Engineer: The target is a bacterial carboxymuconolactone decarboxylase-like domain-containing protein: MARLCAVNLQRETPMSDLPQPDASLFGDIAPKFAQLTDEVLFADLWQRPALSPRERSLVTVAALVALYRPQQLPFHLSRALDNGLRHDELAEAIAHLAFYAGWPCAASALPLLRAATASAA

The starting nanobody, numbered sequentially along its chain, is: EVQLVESGGGLVQAGGSLRLSCAASGSGYRFWNPRWYRQAPGKQRELVASISSSGTGKYVDSVKGRFTISRDNAENTLYLQMNSLKPEDTAVYYCWDLPGPFGGGDYWGQGTQVTVSS

Here is the predicted structure of the unmutated complex.
């Protein structure tokens, strides 16, 4: 899974002043999806003050654990740590979720939390 | 293919300063969750600094008050300003990013050597 986007992106736009597609959002193959992700999800919703970045990270991690989305968890665990959640708080949240969302999805999240907190990820 | 490239390392006397830079070699790259790590000889790689989504820097205790992480969104460049350097800061410094919300692996730079002589 780790090398899904290792293929070299096509250089379809020759002019250097044109915006380059953001491959991290699949902008090379799904430009509207990438635009909505960037402009609405991250530039608008994540910036709204009703929840802090810390709170938004906790909600997001909880949803990804409960819905068993391990491919998106490394990004959001890393972001949660940067937004002020500690590893022990994330471990507590995962343990809490085991009782509401099921033990296997919680257990599957723990190796990803370990990897996110390791100094050599 | 994206490669992260560090620069600005070197030999410096204790008490001196260095500024490390990290840039991507590919077009269209954006830092999402950038960090600086370091690895001293014979030691495990350790986190040095990270920057939150709101731009706040966080640091390991041994460098607080001496190091500053920052980024320039227009230049798409990550920086580590290192002041009051000590011999214990001698290490290879790596930039790192986990650059996408939708899956994929992390990216590591090749590293830049920082050597602080006493």

Analyst: All structures and binding effects discussed here are computed, not measured.

Engineer: The first round is R35→Y in the nanobody's CDR1. The arginine hydrogen-bonds to target S78 and forms a salt bridge with target D82. What happens?

Analyst: Predicted affinity falls sharply, and the variant cannot be placed reliably. Tyrosine has no charge to offer D82, which probably matters. We keep R35.

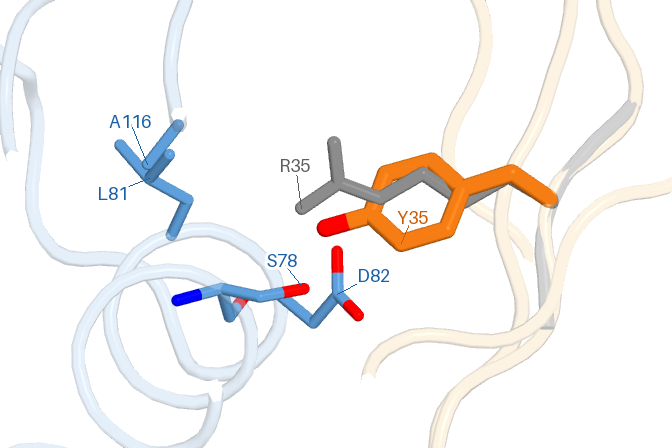
R35→Y overlaid on the parent pose near target S78, L81 and D82, with the old side chain gray, the new one orange and target residues blue. Throughout, dashed lines are the polar contacts of just the one model drawn; only those that persist from model to model count as bonds in the text.

Engineer: What about F31→L in CDR1 with S53→D in CDR2? F31 has no consistent target contact, while S53 hydrogen-bonds to target N83.

Analyst: The pair scores above the start and becomes the parent sequence. D53 retains the N83 bonds, touches target P53 and forms a salt bridge with target R79. L31 still makes no lasting contact. Elsewhere, binder R35 gains target A120, and binder R30 loses its salt bridge to target D22. The new charge pairing is a plausible cause, but neither mutation is tested alone.

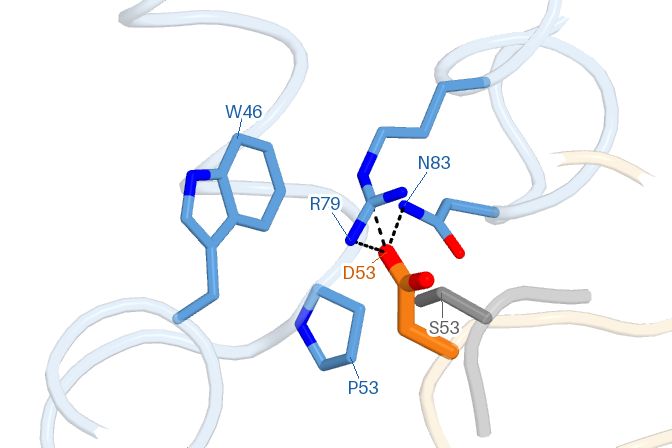
S53→D with target W46, P53, R79 and N83.

Engineer: Next is N33→R in CDR1. The asparagine rests against target F75 and R79, hydrogen-bonding to both.

Analyst: It is far inferior by the score, with no dependable binding pose. A long, positive side chain may be both crowded and repelled beside target R79.

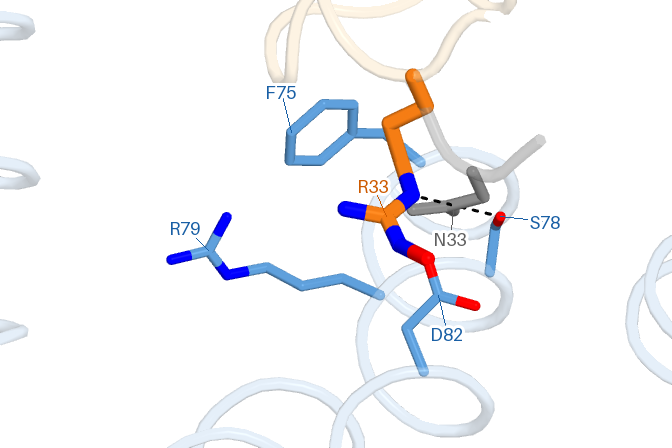
N33→R with target F75, S78, R79 and D82.

Engineer: And N33→Y, putting an uncharged ring against the same target residues?

Analyst: This is expected to reduce affinity greatly, and its placement is also uncertain. Since tyrosine is neutral, bulk seems the shared problem.

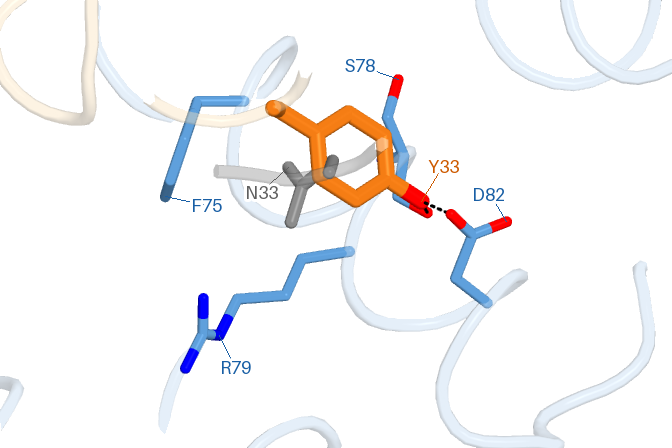
N33→Y with target F75, S78, R79 and D82.

Engineer: How does N33→V fare there, with a side chain that cannot hydrogen-bond?

Analyst: Predicted affinity rises, so V33 joins the parent sequence. It stays against target F75 and R79 without asparagine's hydrogen bonds. Binder R35 also loses its bond to the target S78 side chain, and binder F102 its bond to target Q72. A compact, nonpolar fit apparently counts for more here.

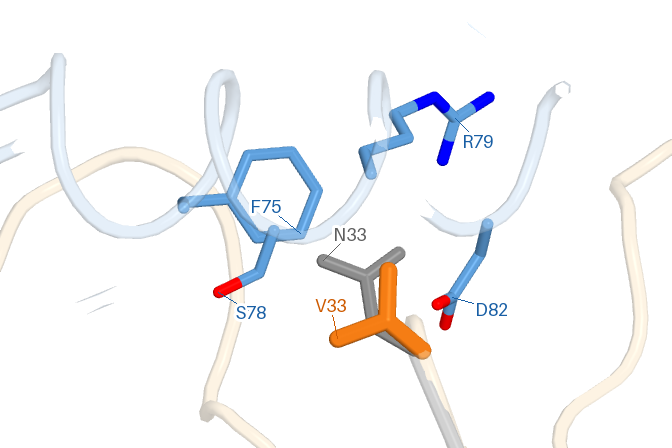
N33→V with target F75, S78, R79 and D82.

Engineer: Then V33→F, enlarging that nonpolar contact with target F75 and R79?

Analyst: It scores far below the parent sequence and yields no trustworthy pose. All the large residues tried here fare similarly, suggesting limited room. Valine stays.

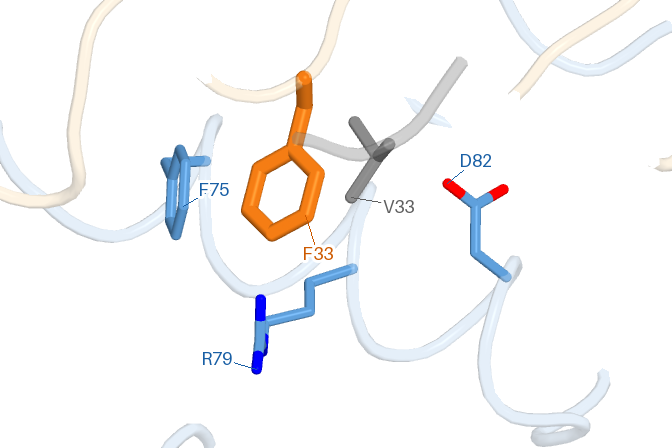
V33→F with target F75, R79 and D82.

Engineer: This round combines R35→I with F102→S in CDR3. R35 contacts target S78, D82 and A120, while F102 lies against target L25, F26, F33 and T37.

Analyst: Predicted affinity is much lower, and the complex is poorly defined. Removing either the salt bridge or the aromatic contact could be responsible, and this round cannot separate them. Neither mutation is kept.

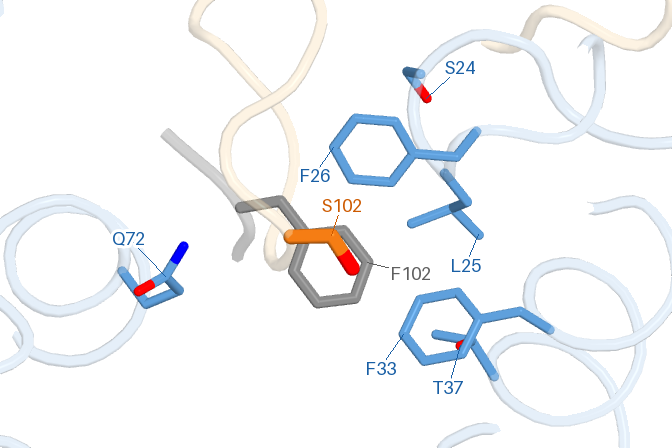
F102→S with target S24, L25, F26, F33, T37 and Q72.

Engineer: What about S27→A in CDR1, where serine only grazes target Q20?

Analyst: The score is essentially unchanged. Alanine brushes Q20 just as lightly, and binder D53 settles against target R79. The hydroxyl seems to contribute little, and the parent sequence keeps S27.

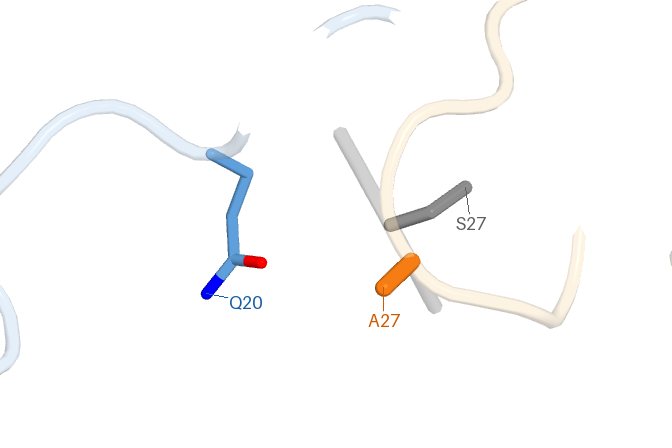
S27→A with target Q20.

Engineer: And S52→G in CDR2? That serine has only slight contact with target D82 and N83.

Analyst: Predicted affinity holds about level, so S52 stays. Glycine forms a backbone-to-backbone hydrogen bond with D82, and binder W32 gains contact with target S24. Glycine's added flexibility may offset those gains.

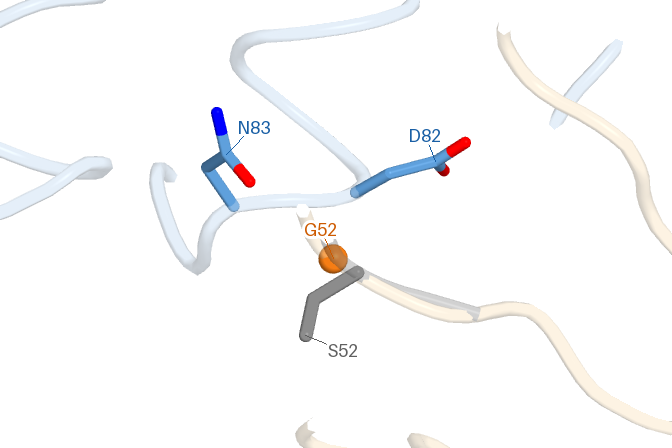
S52→G with target D82 and N83.

Engineer: Now L98→R in CDR3, where leucine leans on target F75.

Analyst: Arginine is superior by the score and enters the parent sequence. It contacts target P74 as well as F75, and hydrogen-bonds to target S78. Its long stem probably preserves the nonpolar contact while its tip reaches a polar partner.

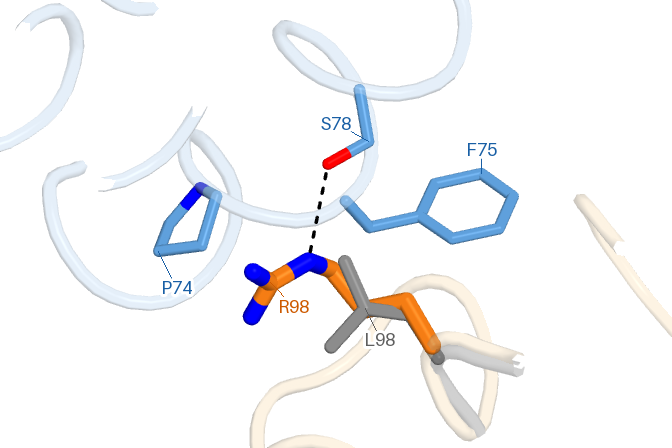
L98→R with target P74, F75 and S78.

Engineer: Suppose S52→T comes together with R98→L. S52 skims target D82 and N83, and R98 engages target P74, F75 and S78.

Analyst: Predicted affinity falls steeply, and both are dropped. T52 remains in marginal contact, while L98 touches P74 and F75 without the S78 bond. The pose shifts: binder F102 regains its bond to target Q72, but binder R35 loses close packing with target D82, and binder D53 loses target P53 and its backbone bond to N83. Threonine's branch might displace CDR2, though the reversal at 98 prevents assigning blame.

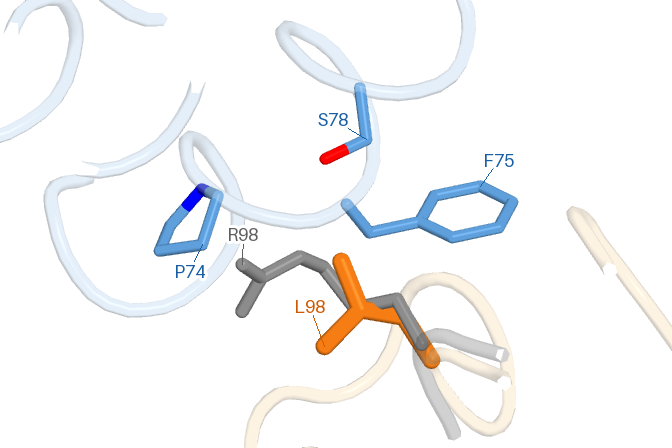
R98→L with target P74, F75 and S78.

Engineer: What does R30→M do in CDR1? The arginine forms a salt bridge with target D38.

Analyst: It scores below the parent sequence, so R30 stays. Methionine makes only a backbone hydrogen bond to target D22. Binder R98 gains a bond to target S119, while binder F102 loses target T37. This acidic patch likely prefers a positive partner.

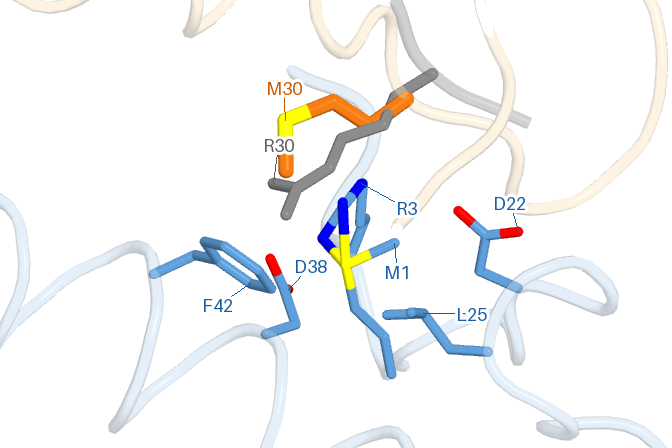
R30→M with target residues including D22, L25, D38 and F42.

Engineer: How about R98→T, replacing the arginine that spans target P74, F75 and S78?

Analyst: That is expected to reduce affinity substantially. Threonine retains only F75. Although it can hydrogen-bond, it is probably too short to reach S78 or cover P74. We keep R98.

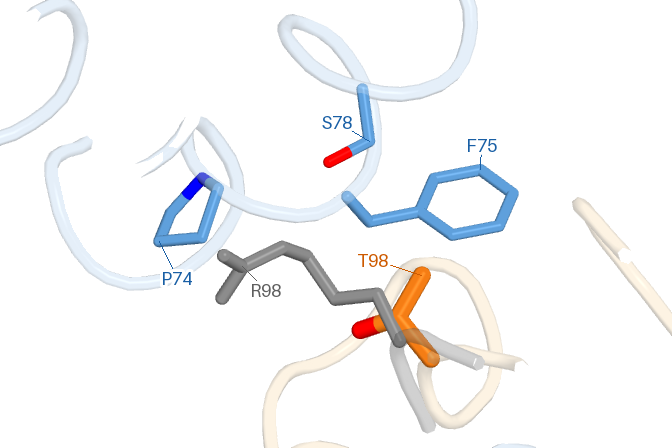
R98→T with target P74, F75 and S78.

Engineer: Next is D106→E in CDR3, where aspartate has no regular contact with the target.

Analyst: Predicted affinity is higher, and E106 is carried forward. Glutamate makes no persistent target contact either, although binder R98 gains a hydrogen bond to the target P74 backbone. An effect on loop shape is possible, but the contacts do not clearly explain the gain.

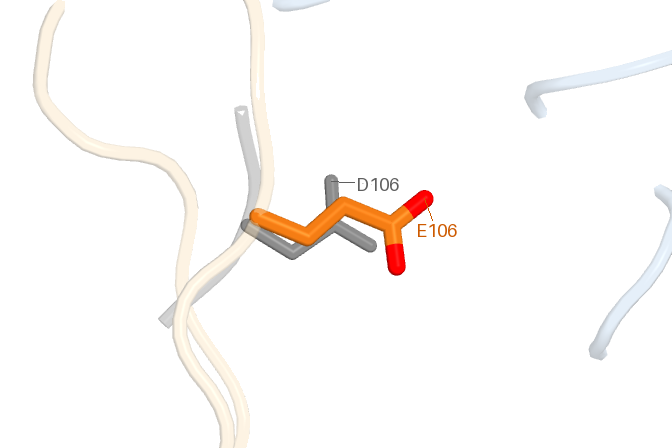
D106→E, with no target residue close enough to be drawn.

Engineer: And W32→Y in CDR1? Tryptophan hydrogen-bonds to target S24 and nestles against it and target L25, F42 and F75.

Analyst: Tyrosine is inferior by the score, so W32 remains. The new ring keeps L25, F42 and F75, but gives up S24 and hydrogen-bonds to target D22 instead. Tryptophan's broader ring probably fills this site better.

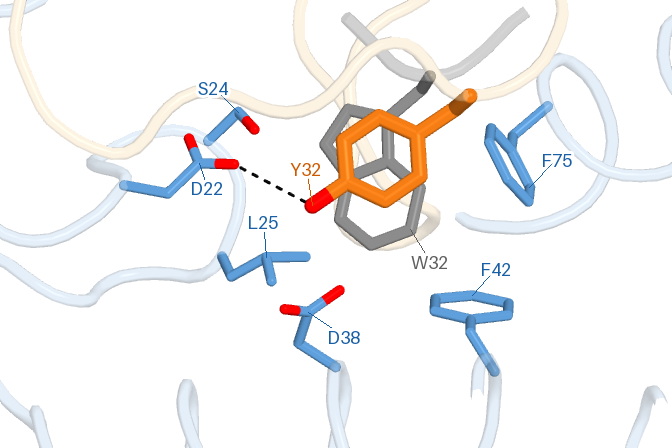
W32→Y with target D22, S24, L25, D38, F42 and F75.

Engineer: What about F102→I? Phenylalanine sits among target L25, F26, F33 and T37, with its backbone hydrogen-bonded to target Q72.

Analyst: The variant scores far below the parent sequence and is set aside. Isoleucine holds L25 and F26 but loses F33, T37 and the Q72 bond. Being hydrophobic is apparently insufficient without the ring's reach and shape.

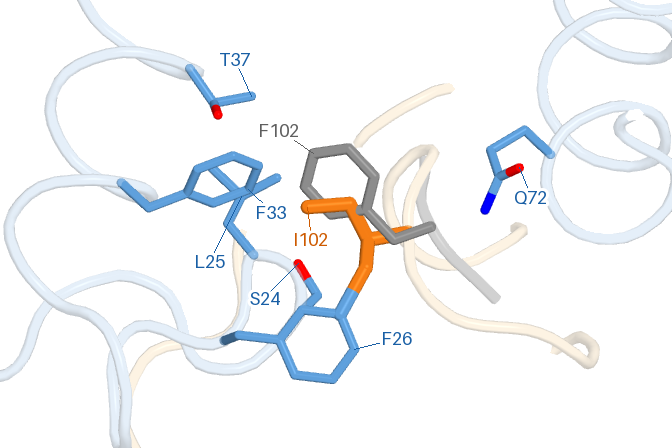
F102→I with target S24, L25, F26, F33, T37 and Q72.

Engineer: Which design is best overall?

Analyst: The one carrying F31→L, N33→V, S53→D, L98→R and D106→E. Its predicted affinity is far higher than the start's, and its interface is modelled with confidence: EVQLVESGGGLVQAGGSLRLSCAASGSGYRLWVPRWYRQAPGKQRELVASISDSGTGKYVDSVKGRFTISRDNAENTLYLQMNSLKPEDTAVYYCWDRPGPFGGGEYWGQGTQVTVSS

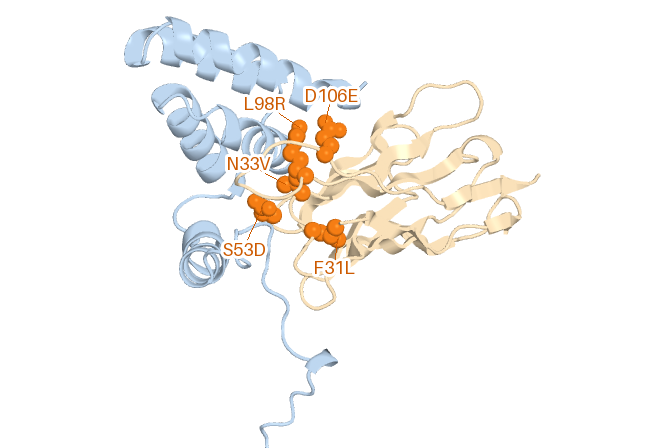
The final complex, with the target pale blue, the binder pale orange and side chains that differ from the start as orange spheres.

Engineer: So what does this target want from a binder?

Analyst: The predictions favor large aromatics against its hydrophobic surface: binder W32 at target L25, F42 and F75, and binder F102 at target L25, F26, F33 and T37. Binder P101 shares that surface but is never varied. Position 33 suits a compact, nonpolar residue beside target F75 and R79.

Around this core, the predictions favor complementary charges: binder R30 facing target D22 and D38, binder R35 facing target D82, and probably binder D53 facing target R79. Position 98 does best with arginine, long enough to cover target P74 and F75 and bond to S78. Glutamate is preferred to aspartate at 106 for unclear reasons, while 27 tolerates alanine and 52 tolerates glycine.

Avoid bulk at 33, smaller side chains at 32, 98 and 102, and losing the positive charge at 30 or 35.